The target here is the GP-PDE domain-containing protein from Spirochaetaceae, and the site poses a mixed chemical problem. Its loops offer greasy side chains, Phe50, Phe51, Leu61, Leu111, Leu113 and Phe114, but charged ones sit among them: Asp49, Asp53, Lys54, Arg63, Lys64 and Lys115. A binder has to cover the grease without leaving the charges and the exposed backbone unanswered.

Target sequence: MELFAHRGASAYAPENTLPAFRKALELGARGIELDVQLTSDGVPVVFHDFFLDKKTNSSGLVRKLSWKEISALDAGSWFSNEYKGTRIPTLEEVLEIVPRDVCLNIEIKALSLFKEPIARKVCDIMAADAERDYMISSFNHQSLKEVQELDNNVRIGILTSSHMLNVVDYVESSGLKPYSLNPEASYLTNEYVADAHRKGWKVLSYVVNSPEMAEIVAQTGIDGIFSDYPDLEIPASV

The starting binder is a minibinder of 80 residues. Its helices 3 and 4 and the loop between them supply most of the interface, while helix 1 and the N-terminal loop reach Leu113.

Starting binder sequence: MRFFDDDDDDGSDRQALIEQLQAALRLAEREERNRENGLPPFSGDDEAELAGLMSDPFIRDIYDQAASAASFREFVDELL

Structures and binding effects in this document are computed, not measured, and should be read as model predictions. Each trial edits the template, meaning the best design so far. Edits made together are judged together.

Q: Trial 1 edits the end of helix 3 and the loop after it: Asp64 to Glu, Gln65 to Glu and Ala66 to Arg. How does the binder fare?

A: It is predicted to bind far worse, so the template stays as it is. In the template, the backbone of residue 64 hydrogen-bonds to the target's Lys54, Gln65 packs on Asp49 and Phe51 and its side chain hydrogen-bonds to the backbone of Phe50 and Phe51, and Ala66 packs on Phe51. With the edits, the model no longer settles on a reliable placement. One likely factor is that Glu65 brings negative charge next to Asp49, but the three edits are not separated.

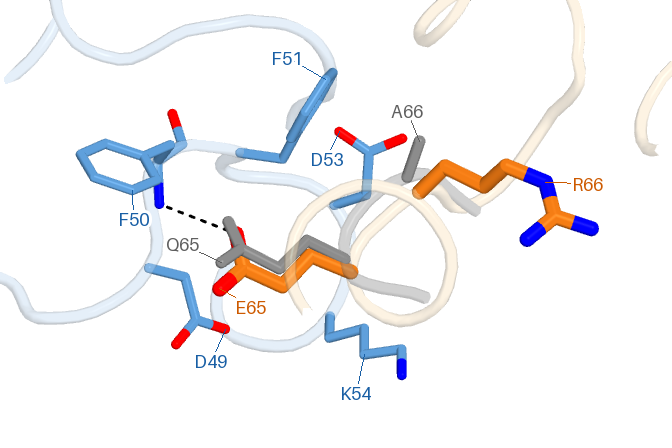
Close-up of Gln65 to Glu and Ala66 to Arg, with the old side chains gray, the new ones orange and the target's Asp49, Phe50, Phe51, Asp53 and Lys54 blue. Only one of the repeated predictions is pictured each time, with dashes for its possible hydrogen bonds; the text goes by what most predictions agree on, which may be fewer bonds.

Q: Trial 2 puts aromatic residues at three positions: Leu17 to Trp in helix 1, and Asp64 to Tyr and Gln65 to Trp in helix 3. What does the added bulk do?

A: The set is predicted to be severely damaging, and the template is kept. Leu17 packs on the target's Leu113, and residues 64 and 65 make the contacts described above. None can be traced dependably in the variant. Trp65 lacks glutamine's amide and is much larger, which plausibly costs the hydrogen bonds to the Phe50 and Phe51 backbone; the shares of the other two edits stay unknown.

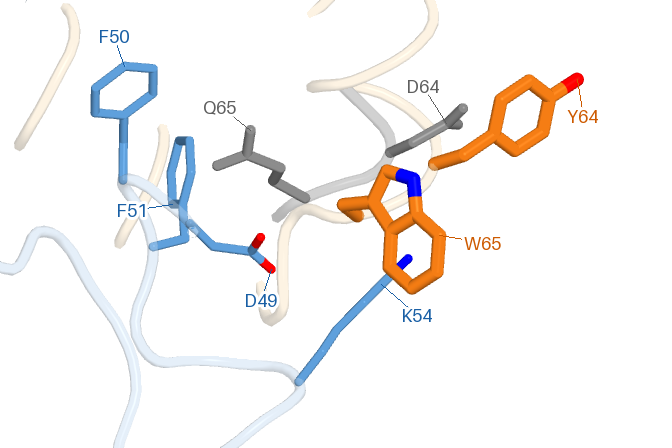
Close-up of Gln65 to Trp and Asp64 to Tyr, the variant laid onto the earlier design's pose, with the target's Asp49, Phe50, Phe51 and Lys54.

Q: Trial 3 moves to Met1 to Ser and Asp10 to Gly in the N-terminal loop, and Ser55 to Gln in helix 2. Does the prediction shift?

A: Hardly: the edits are predicted to be harmless, with binding about the same, and they are not carried forward. None of the three positions has a lasting target contact before or after. Elsewhere, Ser71 loses its side-chain hydrogen bond to the backbone of the target's Gly60, with no clear effect on the outcome.

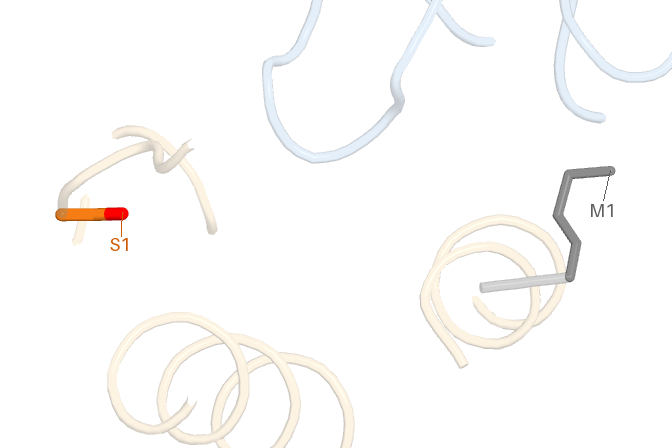
Close-up of Met1 to Ser, the old binder laid onto the new pose; no target residue is close enough to be drawn.

Q: Trial 4 edits both ends of the chain: Asp5 to Ser in the N-terminal loop and Leu80 to Glu at the last residue. Better, worse or neither?

A: This pair is predicted to bind better, and both edits join the template. Neither residue touches the target in a lasting way, before or after. The one new contact is at Glu74 in helix 4, which now packs on the target's Lys64. That does not clearly explain the gain.

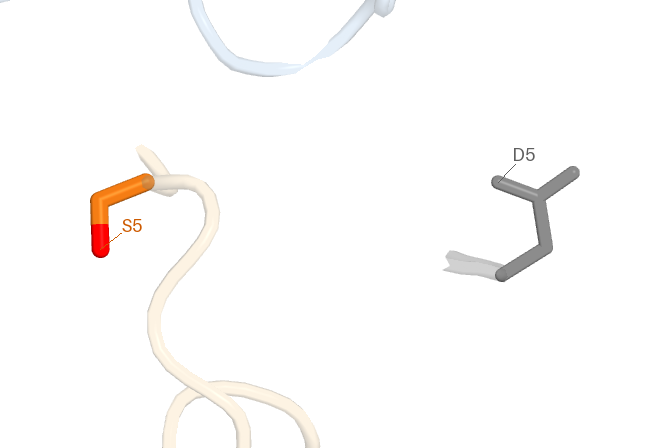
Close-up of Asp5 to Ser, the old binder laid onto the new pose; no target residue is close enough to be drawn.

Q: Trial 5 places glutamate at three positions: Arg35 to Glu in helix 1, Asp45 to Glu in helix 2 and Asp77 to Glu in helix 4. What follows?

A: The edits are predicted to be tolerated, leaving binding about where it was, and the template does not change. All three residues lie away from the target in both versions. Distance from the interface probably explains why even the reversed charge at position 35 matters so little.

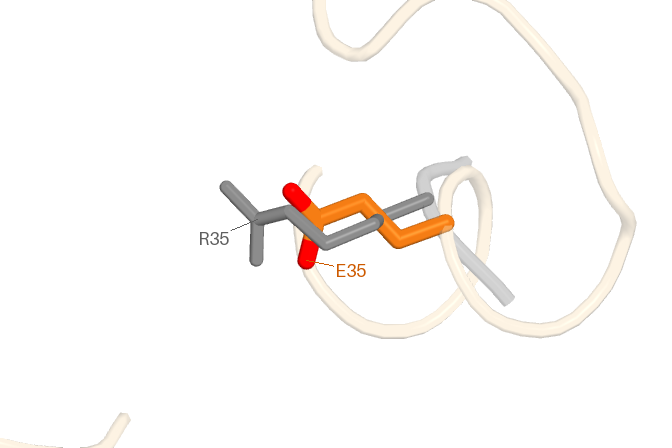
Close-up of Arg35 to Glu; no target residue is close enough to be drawn.

Q: Trial 6 combines Phe4 to Tyr in the N-terminal loop, Arg14 to Asp in helix 1 and Phe75 to Tyr in helix 4. Can the interface absorb them?

A: No, the variant is predicted to bind far worse, and the template stands. Phe4 packs on the target's Leu113, and Arg14's side chain hydrogen-bonds to the backbone of that same residue. Phe75 reaches Phe51, Leu61, Leu111 and Phe114. The edited binder has no dependable modelled position. Tyr75 would bring a polar hydroxyl into greasy surroundings, a plausible cost, though the trial cannot single it out.

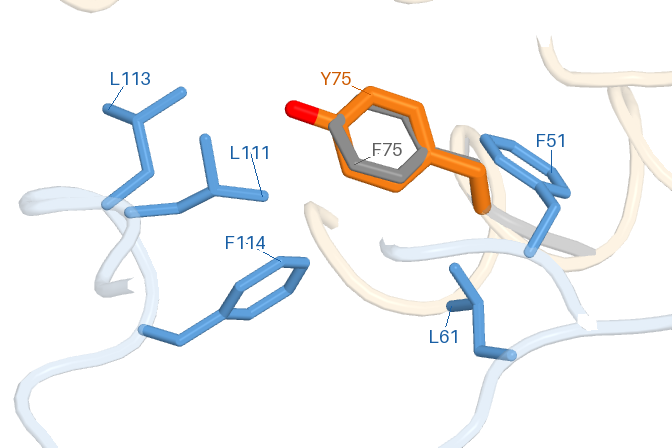
Close-up of Phe75 to Tyr, with the target's Phe51, Leu61, Leu111, Leu113 and Phe114.

Q: Trial 7 edits Phe3 to Thr and Phe4 to Tyr in the N-terminal loop, and Ile62 to Val in helix 3. Which way does it go?

A: The variant is predicted to bind worse, though the drop is smaller than in the trial before, and no edit is kept. Residue 3 has no lasting contact in this template or the variant, and Val62 still packs on the target's Phe51 as Ile62 did. What disappears is residue 4's packing on Leu113. Tyrosine's added polarity may suit that greasy neighbor less well, but the blame is not isolated.

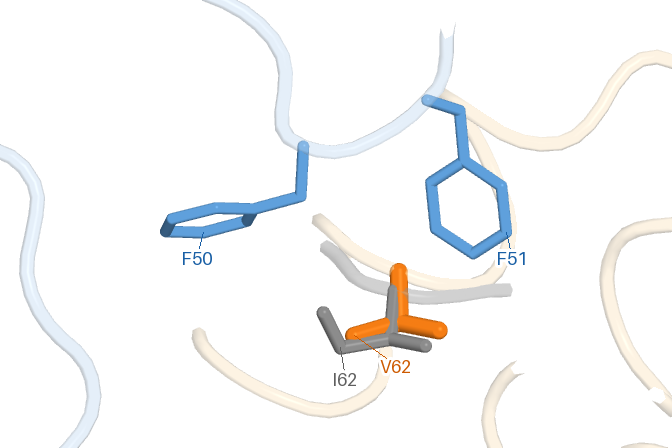
Close-up of Ile62 to Val, with the target's Phe50 and Phe51.

Q: Trial 8 edits Ala67 to Gly in the loop between helices 3 and 4, then Phe72 to Leu and Leu79 to Ile in helix 4. Do these trims matter?

A: They are predicted to be advantageous together, and all three enter the template. Gly67 keeps the backbone hydrogen bond to the target's Asp53 but gives up alanine's packing there. Leu72 grazes Phe51 as lightly as Phe72 did, and Ile79 still packs on Leu113 and Phe114. Glu78 loses its packing on Arg63. The contacts show why the edits could be accepted, not why binding should improve.

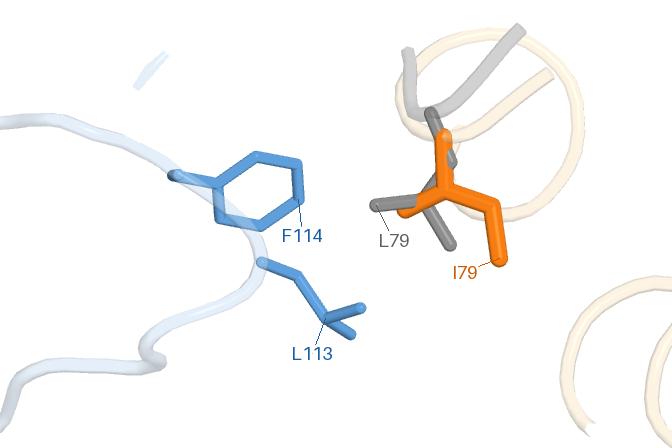
Close-up of Leu79 to Ile, with the target's Leu113 and Phe114.

Q: Trial 9 stays in helix 4 with Ser71 to Thr, Phe75 to Glu and Glu78 to Ile. What becomes of the interface?

A: The set is predicted to be severely damaging, and the template is unchanged. Ser71 packs on the target's Phe51, and its side chain hydrogen-bonds to Asp53 and to the backbone of Gly60. Phe75 covers the greasy cluster; Glu78 forms salt bridges with Arg63 and Lys64. No trustworthy arrangement survives. Charge at 75 and none at 78 is a poor match for those neighbors, which probably contributes.

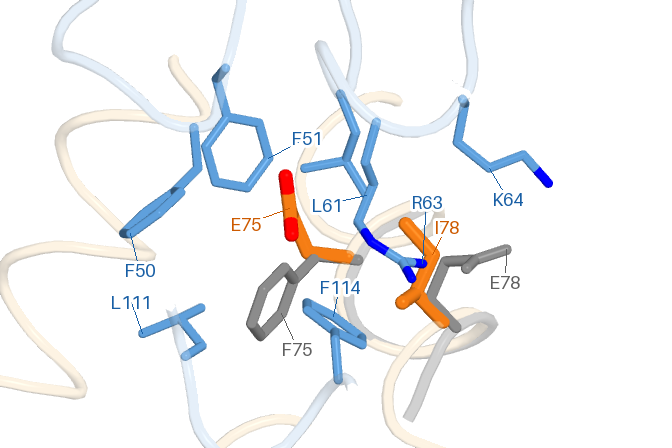
Close-up of Phe75 to Glu and Glu78 to Ile, the variant laid onto the earlier design's pose, with the target's Phe50, Phe51, Leu61, Arg63, Lys64, Leu111 and Phe114.

Q: Trial 10 makes Ala28 to Lys in helix 1, Asp45 to Glu in helix 2 and Asp61 to Met in helix 3. Does any of this reach the target?

A: The trio is predicted to be helpful, and all three edits are carried forward. Lys28 and Glu45 stay clear of the target, as their predecessors did. Met61 is different: Asp61 had no lasting contact, while methionine packs on the target's Phe50. Trading a charge for a greasy side chain beside an aromatic ring is a likely source of the gain, though no variant tests it alone.

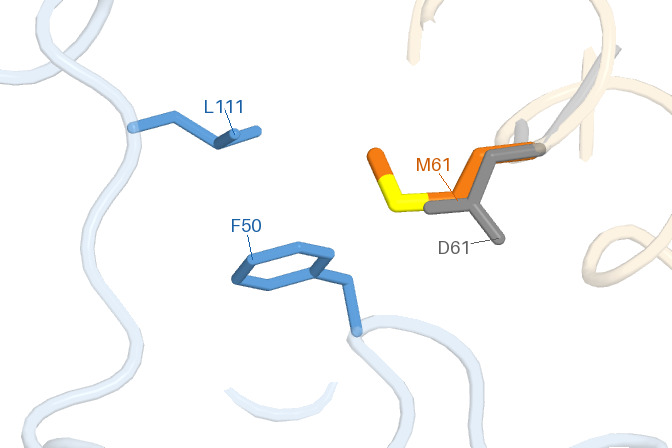
Close-up of Asp61 to Met, with the target's Phe50 and Leu111.

Q: Trial 11 makes two edits to leucine: Met61 to Leu in helix 3 and Ser71 to Leu in helix 4. Is grease enough?

A: The pair is predicted to bind far worse, so Met61 and Ser71 remain. The template's packing on Phe50 and Ser71's hydrogen bonds to Asp53 and the Gly60 backbone can no longer be placed with confidence. Leucine has no hydroxyl, so it cannot replace serine's side-chain hydrogen bonds. That is a reasonable suspect, with the part played by the edit at binder position 61 unresolved.

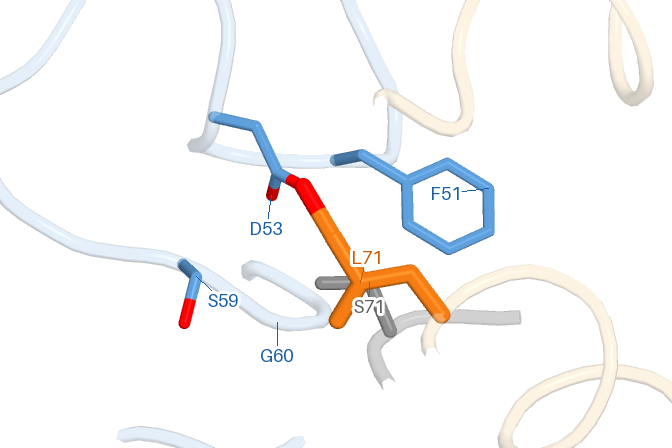
Close-up of Ser71 to Leu, with the target's Phe51, Asp53, Ser59 and Gly60.

Q: Trial 12 edits Asp64 to Tyr in helix 3, and Glu74 to Trp and Ile79 to Glu in helix 4. How does the site respond?

A: Poorly: the edits are predicted to be severely harmful, and none is adopted. The backbone of residue 64 bonds to Lys54, Glu74's side chain hydrogen-bonds to the backbone of the target's Leu61, and Ile79 packs on Leu113 and Phe114. The model finds no firm substitute for these contacts. Glu79 would set a charge against two greasy residues, a probable but unisolated cost.

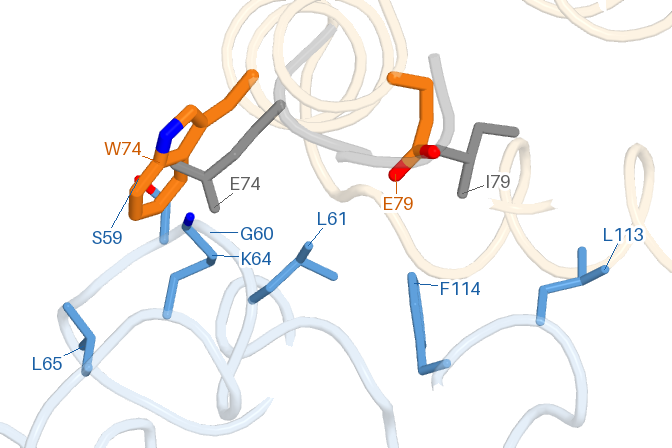
Close-up of Glu74 to Trp and Ile79 to Glu, with the target's Ser59, Gly60, Leu61, Lys64, Leu65, Leu113 and Phe114.

Q: Trial 13 edits Gly11 to Phe in helix 1 and Ser68 to Lys in the loop between helices 3 and 4. Do they change the balance?

A: Binding is predicted to be about the same, so the edits are harmless but not retained. Residue 11 is free of the target either way. Ser68 only brushes Asp53, whereas in the variant the backbone of Lys68 hydrogen-bonds to Asp53 and the residue packs on Ser59. These extra contacts bring no predicted benefit, and nothing in the modelled interface shows why.

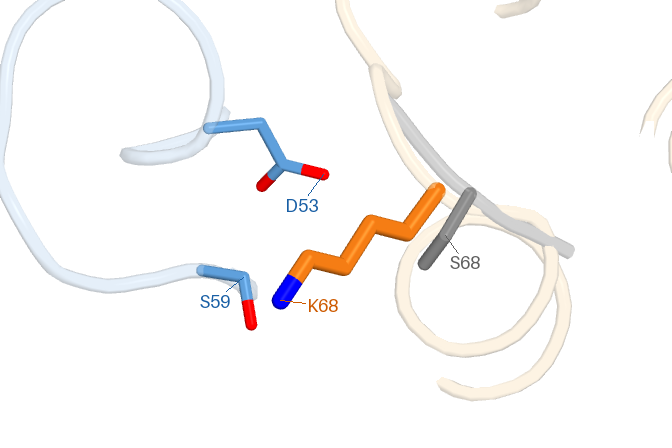
Close-up of Ser68 to Lys, with the target's Asp53 and Ser59.

Q: Trial 14 edits Phe3 to Tyr in the N-terminal loop and Arg30 to Lys in helix 1. Is there an effect?

A: None to speak of: both are predicted to be tolerated, and the template carries on unaltered. Neither position holds a lasting target contact before or after. The edits also keep an aromatic ring at 3 and a positive charge at 30, so little chemistry changes.

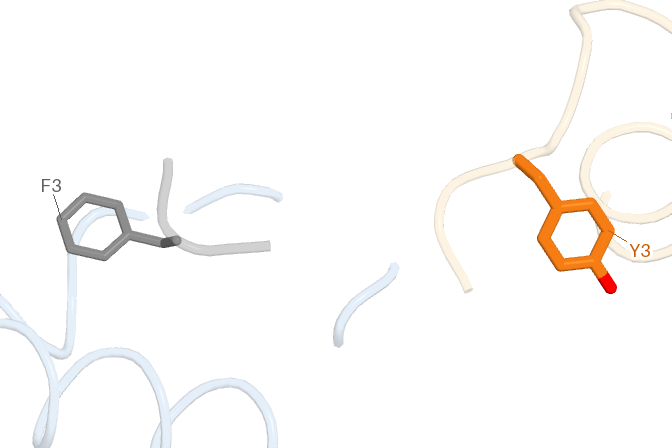
Close-up of Phe3 to Tyr, the old binder laid onto the new pose; no target residue is close enough to be drawn.

Q: Trial 15 edits Phe3 to Lys in the N-terminal loop, Gln65 to Phe in helix 3 and Phe75 to Met in helix 4. What is lost or gained?

A: The variant is predicted to bind far worse, and the template is kept. Residue 3 still makes no lasting contact. Phe65 packs on Asp49 but loses Phe51 and the side-chain hydrogen bond to the Phe50 backbone. Met75 holds Phe51 and Phe114 but loses Leu61 and Leu111. Phenylalanine has no amide, and methionine no aromatic ring; either lack could contribute.

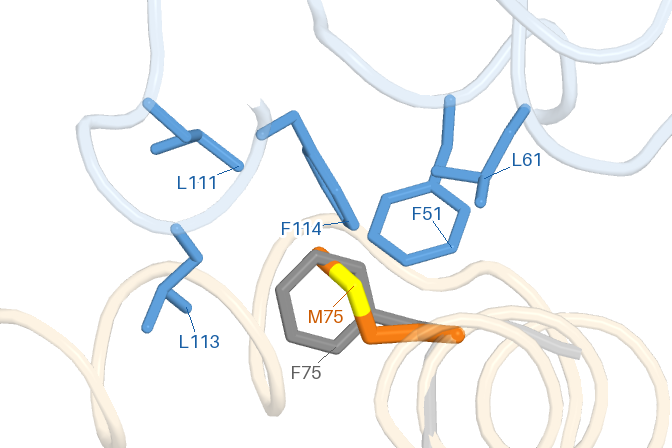
Close-up of Phe75 to Met, with the target's Phe51, Leu61, Leu111, Leu113 and Phe114.

The overall best is therefore the template set in trial 10, carrying the edits of trials 4, 8 and 10. It is predicted to bind far better than the starting binder.

Final binder sequence: MRFFSDDDDDGSDRQALIEQLQAALRLKEREERNRENGLPPFSGEDEAELAGLMSDPFIRMIYDQAGSAASLREFVDEIE

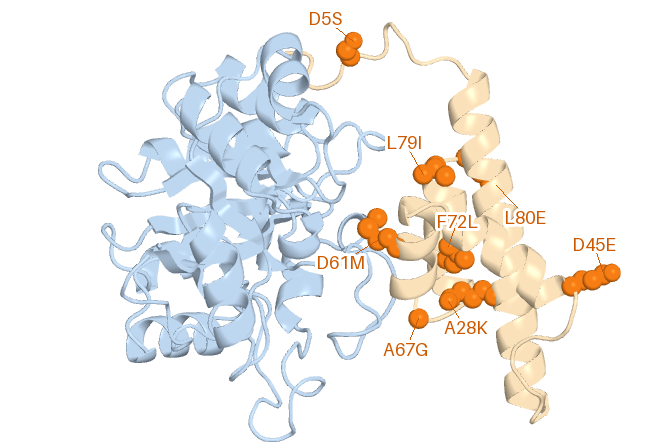
The whole final complex, with the target pale blue, the binder pale orange and the side chains that differ from the start shown as orange spheres.

What does this target want from a binder? The predictions favor a greasy core bordered by precise polar contacts. Position 75 is best left as phenylalanine: Tyr, Glu and Met all appear in sharply worse variants. Position 79 accepts Leu or Ile against Leu113 and Phe114, while Glu appears in a failing set. Met61 adds cover over Phe50, and Leu17 and Ile62 also supply greasy contact, with Val62 keeping the same packing.

Among the polar positions, Gln65 looks hard to replace, since Glu, Trp and Phe all coincide with large losses. Ser71 seems to need more than a hydroxyl, because Thr as well as Leu occurs in failing sets. Glu74 answers the backbone of the target's Leu61, and Glu78 pairs with Arg63 and Lys64; both are worth keeping. Residue 64 bonds through its backbone, yet Glu and Tyr there both accompany failures, so its side chain should not be assumed free. Gly67 keeps its backbone bond to Asp53.

The things to avoid are charge against the greasy cluster, bulky replacements for Gln65, and loss of the acid facing Arg63 and Lys64. Nearly all these lessons come from edits made together, so they are leads to test singly, not settled rules.